Mutations in an antibody Fv at its interface with a RelE/StbE toxin

A glutamate projects from a loop of the bacterial RelE/StbE replicon stabilization toxin, and both chains of the starting antibody Fv gather around it. All structures and binding effects described here are model predictions, and experiments might show something different.

Target: MTWTVEWDDRARRELRQLDQQVQRDVLKYFSGRIATGKDPRSFGKPLQHELQGLWRYRIGNYRAICHIDNDHLVVLVVAIGHRRQVYQ

Starting Fv: VH: EVQLLESGPELVRLGASVKVSCKASGYTNSIDVMYWVKQSHGKSLEWIGYIVPANDKISYNQKFKGKATLTVDKSSSTAFMHLNSLTSEDSAVYYCARGLYDHVDDDFDMYWGQGTSVTVSS VL: DIVMTQAAPSVPVTPGESVSISCRSSKSLLDSKGNNALYWFLQRPGQSPQLLIYRGSNRGSGVPDRFSGSGSGTAFTLRISKVEAEDVGVYYCMQHLETPHTFGGGTKLDVK

Modelled complex:
């Protein structure tokens, strides 16, 4: 049994708005980490307070927010973004 | 721009129920937490609870467990609060608020609806 | 529950003067990351609350720099320098350390 990565509708839209190379880098980040067989929480940081239960992953200048489903071994990406202001 | 629009004033009878809606608009690059707050006349603010749409997490102030039920419709970006078994002590203005947690920076912001007046009469 | 106390229910002020509003908590609000879990809100007459200060001293978006938060642990102060007529309203502190989040009783700023 192995972990899989899924993307909710919002995160999928956000990913598609990024440059194609960034999209590939993000997908490679998750696939590479999951290929190690490690618990996906080992390469992320837990969020706190109201956001407890969500996890943040650093991918260069980008951050992905994930929900971890232990029952189905799914890393569900619920948001992705970066610090640039170009979309203003 | 971020806006929250609540449903209009409600005059309801003792023992009845009411459902307040809160429609969120405006794109944000953040994780949302939808809060509900009660303000009785002449009194301070009380947190009722919150819902996090991203993972469906719900938390209630114990005082409001059994009284309030929080839900969200993600397709319409609308949060709802259902109050049951109304008494005169439930007469208040009810606010929804949208907490915006930036998932890239540690910035935080919060926007409030205009409030919904609920008046419980005999 | 953490009790939040604002000892002054009302503070009169003349436009152009500075004022401080105090808030105390029954328990330290310092979290495990070293942040003070204390927020300040303003509710102007007939309006909904608005965020002024988060995490003790950070101003919310669009909040003028004449508003500043200070304090740590159990004692906190909101300072308003050069008060303007639009600053009239009730100021609430709130703790965000643990649920249920609780508010102070409010301090009305009476701008003359």
């Amino acid at each position: 049994m192995t972990w899989t990565v899924e993307w909710d509708d919002r995160a999928r839209r956000e990913l598609r708005q990024l440059d194609q190379q960034v999209q590939r880098d993000v997908l490679k980040y998750f696939s590479g980490r999951i290929a190690t067989g490690k618990d996906p929480r080992s390469f992320g940081k837990p969020l706190q307070h109201e956001l407890q239960g969500l996890w943040r992953y650093r991918i260069g200048n980008y951050r992905a927010i994930c929900h971890i489903d232990n029952d189905h071994l799914v890393v569900l990406v619920v948001a992705i973004g970066h610090r640039r202001q170009v979309y203003q | 721009e971020v806006q929250l629009l609540e449903s209009g004033p409600e005059l309801v009878r003792l023992g009845a129920s009411v459902k307040v809606s809160c429609k969120a608009s405006g794109y944000t690059n953040s994780i949302d937490v939808m809060y509900w707050v009660k303000q009785s006349h002449g009194k301070s603010l009380e947190w009722i609870g919150y819902i996090v749409p991203a993972n469906d997490k719900i938390s209630y102030n114990q005082k409001f467990k059994g009284k309030a039920t929080l839900t969200v419709d993600k397709s319409s970006s609308t949060a709802f609060m259902h109050l049951n078994s109304l008494t005169s002590e439930d007469s208040a203005v009810y606010y929804c608020a949208r907490g915006l947690y930036d998932h890239v920076d540690d910035d935080f912001d919060m926007y409030w609806g205009q409030g919904t007046s609920v008046t419980v009469s005999s | 529950d953490i009790v939040m106390t604002q000892a002054a229910p009302s503070v009169p002020v003349t436009p152009g003067e500075s004022v401080s509003i105090s808030c105390r908590s029954s328990k330290s609000l310092l979290d495990s990351k070293g942040n003070n879990a204390l927020y300040w809100f303003l509710q102007r007459p007939g309006q909904s609350p608005q965020l002024l200060i988060y995490r003790g001293s950070n101003r919310g978006s669009g909040v003028p720099d004449r508003f500043s938060g200070s304090g740590s642990g159990t004692a906190f102060t909101l300072r308003i320098s050069k008060v303007e007529a639009e600053d009239v309203g009730v100021y609430y502190c709130m703790q965000h350390l643990e649920t249920p989040h609780t508010f102070g009783g409010g301090t009305k700023l009476d701008v003359k």

Antibody residues carry the prefix H: (heavy) or L: (light) and are numbered sequentially along each chain; unprefixed residues belong to the toxin. The glutamate, Glu50, initially accepts hydrogen bonds from H:Tyr35, L:His96 and L:His101. The light chain also meets Gln48 and His49, while the heavy chain covers Leu51, Leu54 and a strand surface that includes Ile65 and Val78 through His82. Each variant is made from, and compared with, the best design so far, called the incumbent.

The first variant changes L:Ser32 to Gln in CDR-L1, where the serine only grazes Gln48. Predicted affinity is essentially unchanged, and serine stays. The longer amide makes the same marginal contact, so its extra reach apparently finds no use.

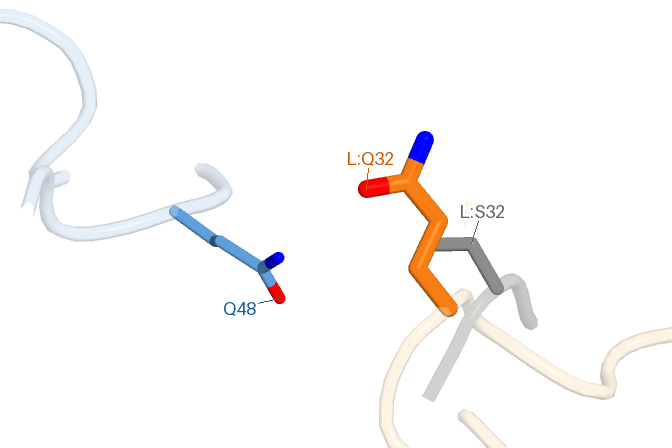
L:Ser32 to Gln beside Gln48, with the old side chain in gray, the new one in orange and the toxin in blue. Each close-up shows one of several predicted models, with close polar atoms joined by dashes; only those that persist from model to model count as bonds in the text.

In CDR-L3, L:Leu97 to Thr replaces a residue that brushes His49. The mutation is expected neither to help nor to hurt and is not kept. Threonine remains at the fringe of His49, and elsewhere H:His103 loses its contact with Ile80 at no evident cost.

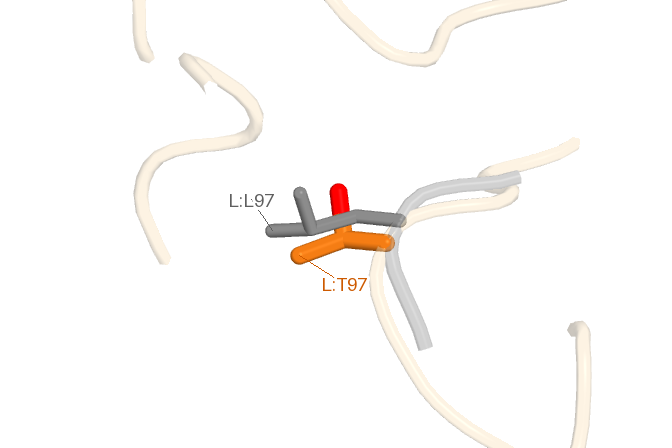
L:Leu97 to Thr, with no toxin residue near enough to be drawn.

H:Tyr35 to Trp alters a CDR-H1 residue that lies against Glu50 and hydrogen bonds to it. This variant is a poorer predicted binder and is set aside. Tryptophan keeps a hydrogen bond but loses the packing. Although H:Val33 and H:Val52 gain contacts with the toxin loop, H:Lys57 loses its bonds to the backbone of His49 and Glu50, and L:His101 its bond to Glu50. The bulkier indole probably disturbs how the loop sits between the chains.

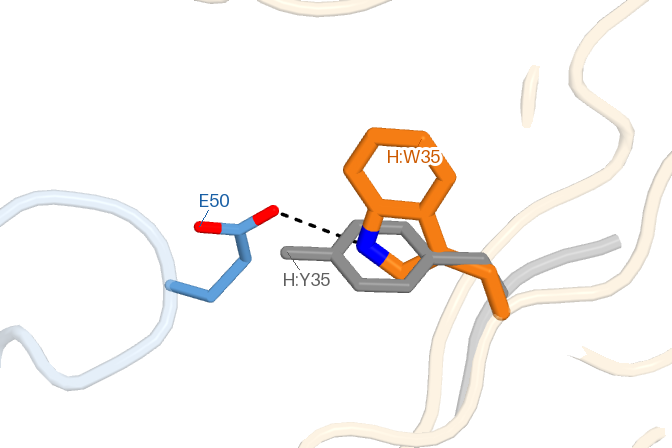
H:Tyr35 to Trp, shown with Glu50.

The CDR-L3 mutation L:His96 to Asn replaces a ring that rests against His49 and Glu50 and hydrogen bonds to the latter. Predicted affinity increases, and the variant becomes the incumbent. Asparagine preserves those contacts and adds a hydrogen bond from its backbone to His49. L:Asp31 now also touches and bonds to His49, while L:His101 gives up its bond to Glu50. A smaller side chain that can still donate to the carboxylate may let His49 settle closer to the light chain.

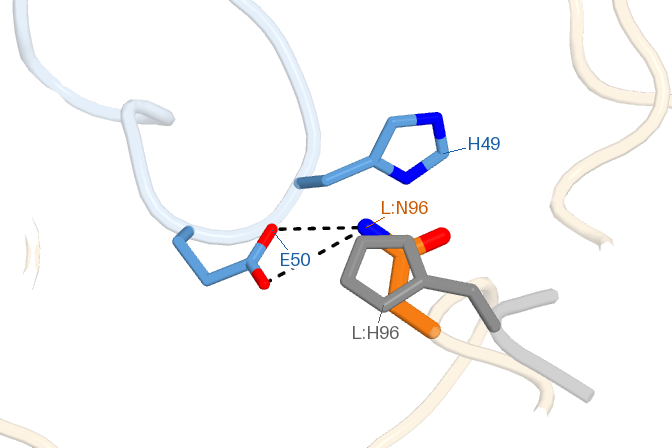
L:His96 to Asn beside His49 and Glu50.

L:Lys33 to Asp reverses the charge of a CDR-L1 residue that lies along Gln48 and hydrogen bonds to the backbone of Pro46. The reversal is computed to be favorable and is carried forward. Aspartate loses the Pro46 bond but stays against Gln48 and forms a salt bridge with Lys45. The likely explanation is electrostatic, since the toxin's lysine now faces a complementary charge.

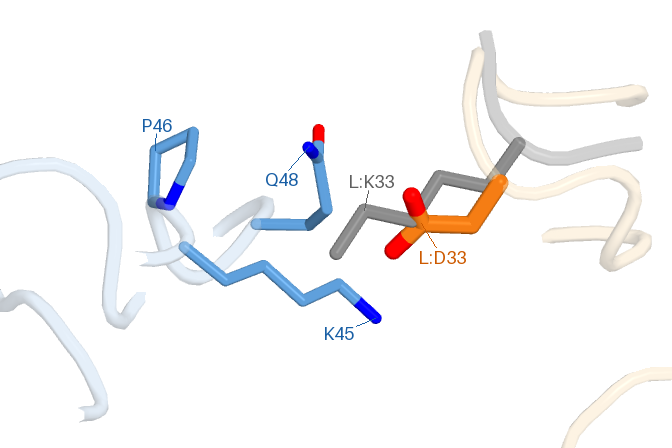
L:Lys33 to Asp, with Lys45, Pro46 and Gln48 of the toxin.

In CDR-H2, H:Val52 to Asn puts an amide where valine lightly touches Glu50, Leu51 and Leu54. This is predicted to weaken binding greatly, so valine is retained. Asparagine bonds to the Glu50 backbone, but H:Lys57 loses its bonds to the backbone there and at His49, and H:Ala54 trades Val78 for Leu54. The amide may compete with the lysine, and it is probably a poor neighbor for the leucines.

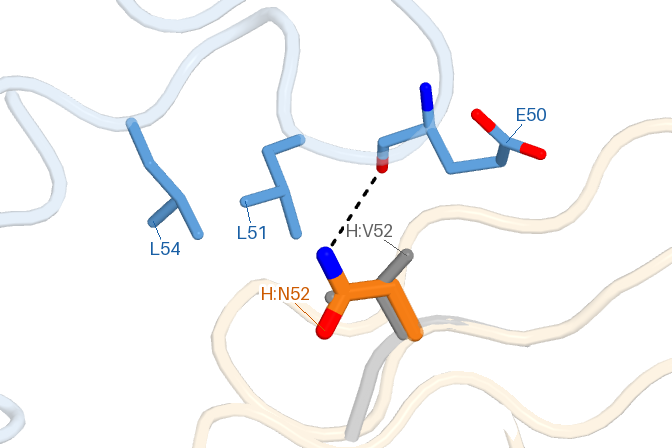
H:Val52 to Asn near Glu50, Leu51 and Leu54.

L:Leu97 to Tyr brings an aromatic ring to the position at the edge of His49. Predicted binding stays about level, and the incumbent stands. The new residue hydrogen bonds to His49 through its own backbone, which suggests that the ring itself has little to do.

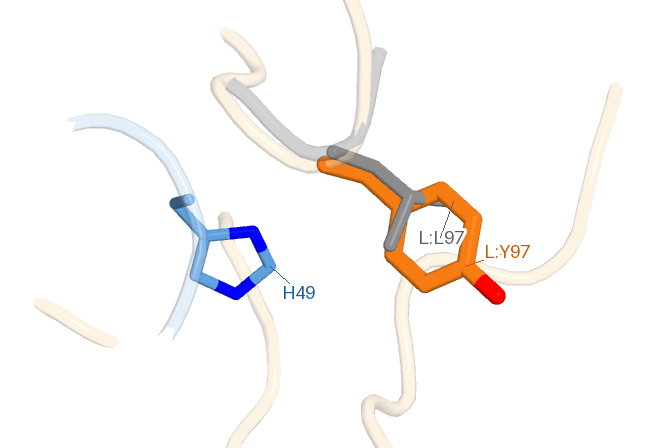
L:Leu97 to Tyr, shown with His49.

Nearby, L:Thr99 to Ile changes a CDR-L3 residue with no persistent toxin contact. The mutation is computed to be neutral and is not adopted. Isoleucine likewise finds no partner, and a hydrogen bond that appears between L:Asp33 and Gln48 brings no discernible advantage.

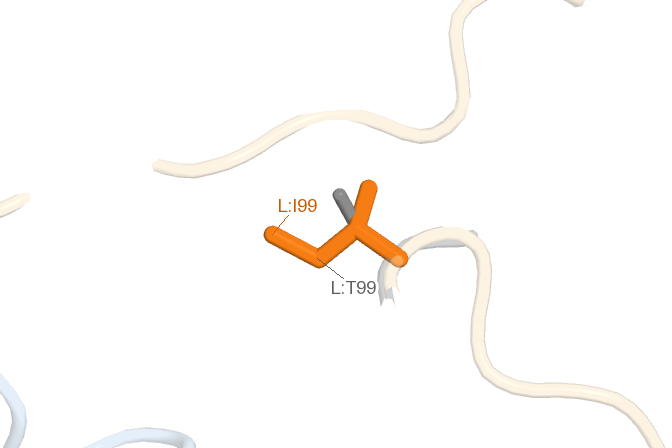
L:Thr99 to Ile, with no toxin residue close enough to appear.

H:Lys57 to Tyr replaces the CDR-H2 amine that, in the incumbent, hydrogen bonds to the backbone of His49, Glu50 and Gln52. Predicted affinity decreases, and lysine stays. Tyrosine makes no lasting contact with the toxin, and a new bond from the H:Asn29 backbone to Arg10 does not compensate. A flexible chain ending in an ammonium group seems suited to the loop's carbonyl oxygens in a way that a rigid phenol is not.

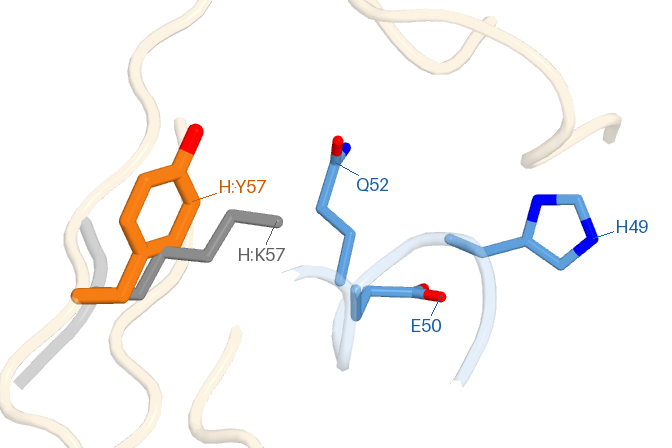
H:Lys57 to Tyr, with the toxin's His49, Glu50 and Gln52.

In CDR-H1, H:Asn29 to Phe alters a residue in glancing contact with the helical residues Arg10 and Glu14. The result is a far poorer predicted binder, which is discarded. Phenylalanine finds no steady partner, and the antibody shifts on the toxin. The hydrogen bonds from H:Tyr27 to Glu14 and from the H:Ser30 backbone to Arg10 disappear, as does the contact of H:Ile31 with Leu51. Instead, H:Val2, H:Gly26 and H:Thr28 meet Arg84, Gln85 and Gly81, respectively. The large ring plausibly cannot be accommodated while CDR-H1 keeps its place beside the helix.

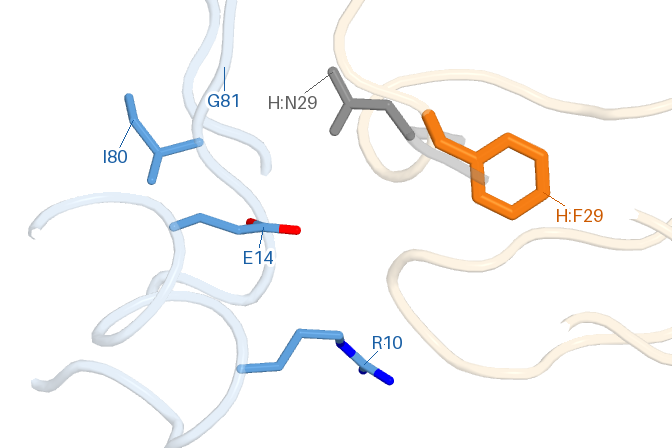
H:Asn29 to Phe, drawn with Arg10, Glu14, Ile80 and Gly81.

The adjacent mutation, H:Thr28 to Gln, lengthens a residue that now only skims Arg10. It has little effect on predicted affinity and is not retained. Glutamine engages the arginine no more closely, consistent with a side chain on the periphery of the site.

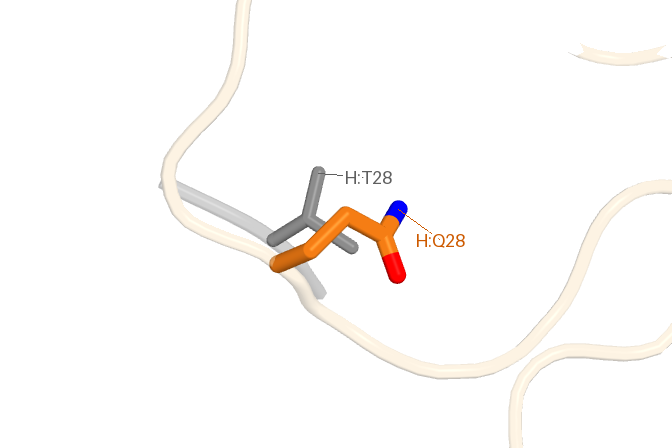
H:Thr28 to Gln, with no toxin residue near enough to be shown.

H:Ile31 to Val shortens a CDR-H1 side chain seated against Leu51 and Ile65. The mutation is expected to hurt, so isoleucine remains. Valine touches the same residues, and the H:Thr28 backbone even gains a bond to Arg10, so the contacts do not explain the loss. One possibility is that the smaller side chain fills this hydrophobic space less completely.

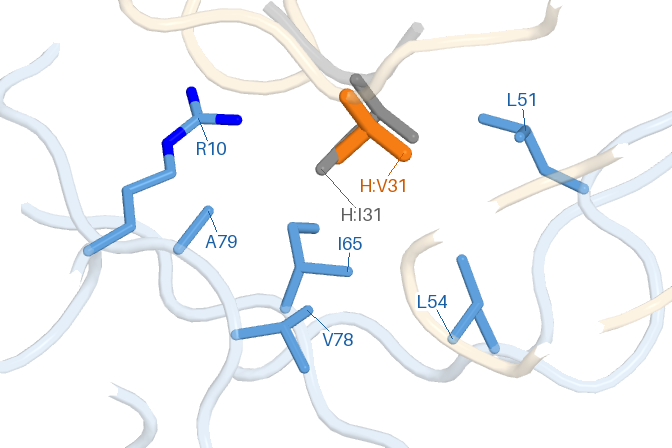
H:Ile31 to Val among Arg10, Leu51, Leu54, Ile65, Val78 and Ala79.

In CDR-H3, H:His103 to Phe exchanges the ring of a residue that leans on Ile65 and hydrogen bonds through its backbone to Arg56. The exchange is predicted to strengthen binding and joins the two light-chain mutations in the incumbent. Phenylalanine keeps both interactions and also spreads over Arg63, Ala79, Ile80 and Gly81. A larger, nonpolar ring probably suits this strand surface, where the small alanine and glycine leave room for a flat group to approach.

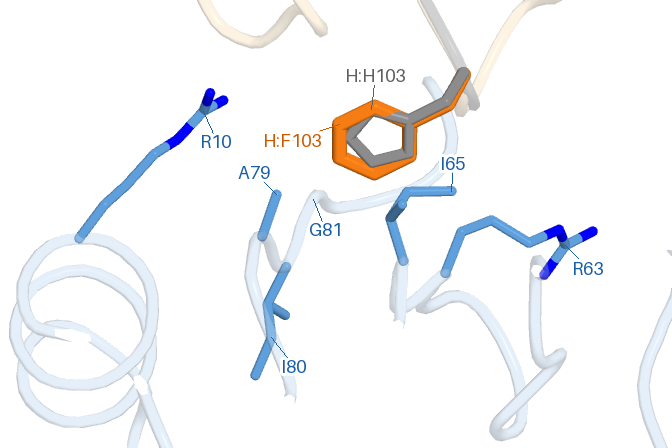
H:His103 to Phe, shown with Arg10, Arg63, Ile65, Ala79, Ile80 and Gly81.

L:Leu97 to Tyr is now tried in this new background, where leucine still has only a faint contact with His49. The variant is neither a better nor a poorer predicted binder, and leucine is kept. This time tyrosine merely brushes His49, supporting the view that the side chain here contributes little.

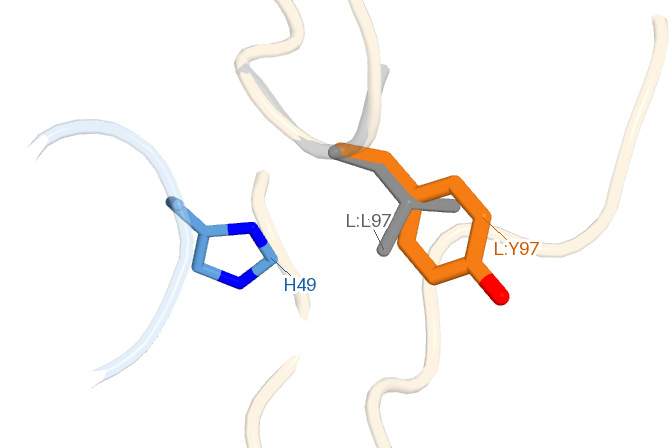
L:Leu97 to Tyr near the toxin's His49.

H:Asn55 to Ile makes a hydrophobic substitution in CDR-H2, where asparagine sits against Leu54 and His67. Predicted affinity hardly moves, leaving the incumbent in place. Isoleucine keeps both neighbors, but H:Ile31 loses Leu51, H:Lys57 its bond to the His49 backbone, and L:Asp33 its salt bridge. A better match to Leu54 could be offsetting these losses, although the contacts alone do not establish that.

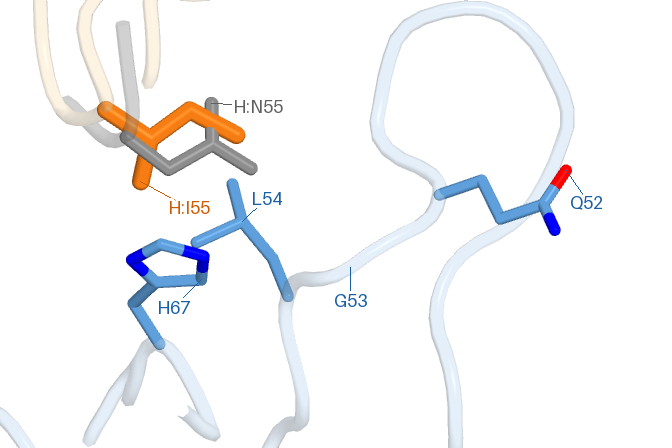
H:Asn55 to Ile beside Gln52, Gly53, Leu54 and His67.

H:Tyr35 to His places a smaller ring where tyrosine both touches and hydrogen bonds to Glu50. The change is computed to be about neutral and is not taken up. Histidine keeps the packing without the hydrogen bond, and H:Val52 loses contact with Leu51. Since tryptophan keeps the bond and fares worse, steric fit appears to matter more here than that particular bond.

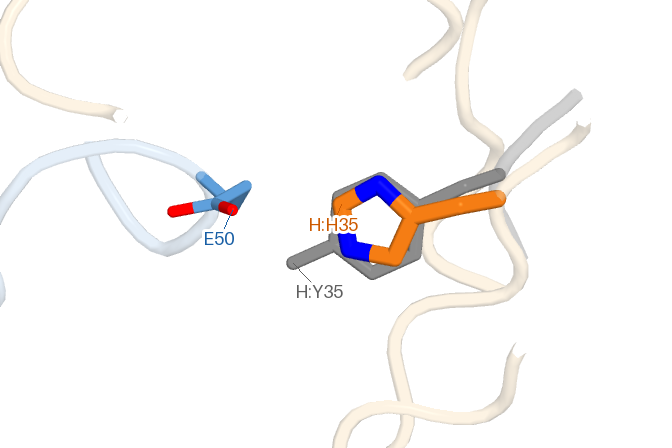
H:Tyr35 to His next to Glu50.

H:Asp106 to Asn removes the charge from a CDR-H3 residue that forms a salt bridge with Arg56. No appreciable change in binding is predicted, and aspartate stays. Asparagine still hydrogen bonds to the arginine, so a neutral polar partner seems sufficient.

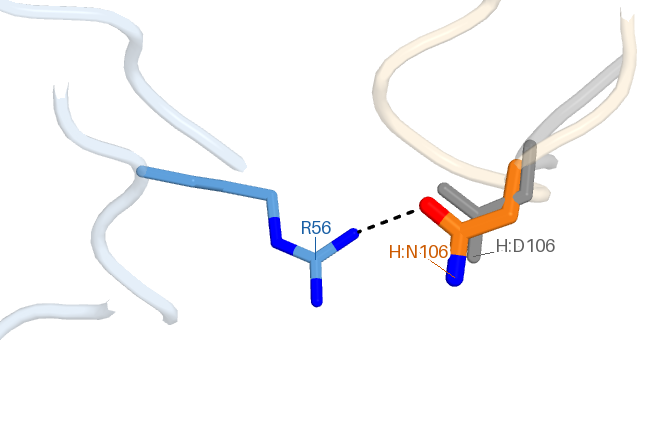
H:Asp106 to Asn, shown with Arg56.

The best design overall carries L:His96 to Asn, L:Lys33 to Asp and H:His103 to Phe. It is a far better predicted binder than the starting Fv, and its interface is modelled with confidence.

Final Fv: VH: EVQLLESGPELVRLGASVKVSCKASGYTNSIDVMYWVKQSHGKSLEWIGYIVPANDKISYNQKFKGKATLTVDKSSSTAFMHLNSLTSEDSAVYYCARGLYDFVDDDFDMYWGQGTSVTVSS VL: DIVMTQAAPSVPVTPGESVSISCRSSKSLLDSDGNNALYWFLQRPGQSPQLLIYRGSNRGSGVPDRFSGSGSGTAFTLRISKVEAEDVGVYYCMQNLETPHTFGGGTKLDVK

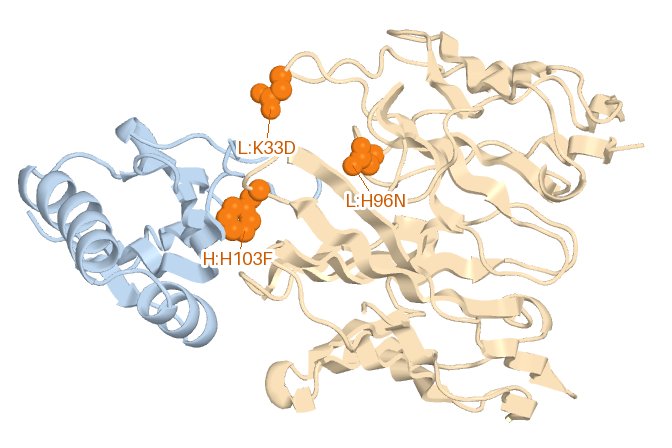
The whole final complex, with the toxin in pale blue, the Fv in pale orange and the side chains that differ from the start as orange spheres.

Against this toxin, the predictions favor a binder that holds the loop around Glu50 with well-fitted polar groups. These include a compact amide at L:96 for His49 and Glu50, an acid at L:33 facing Lys45, and lysine at H:57 for the loop backbone, with tyrosine or histidine at H:35. On the adjoining nonpolar surface they favor full coverage, with isoleucine at H:31 over Leu51 and Ile65 and phenylalanine at H:103 across the strands. The substitutions tried at L:32, L:97, L:99, H:28, H:55 and H:106 make little predicted difference.

The predictions disfavor tryptophan at H:35, tyrosine at H:57 and valine at H:31. They weigh most heavily against a polar amide in place of H:Val52 and a bulky aromatic in place of H:Asn29. Both residues touch the toxin only lightly, yet replacing them disrupts their neighbors' interactions, so sparse contact does not mean that a position is free to change.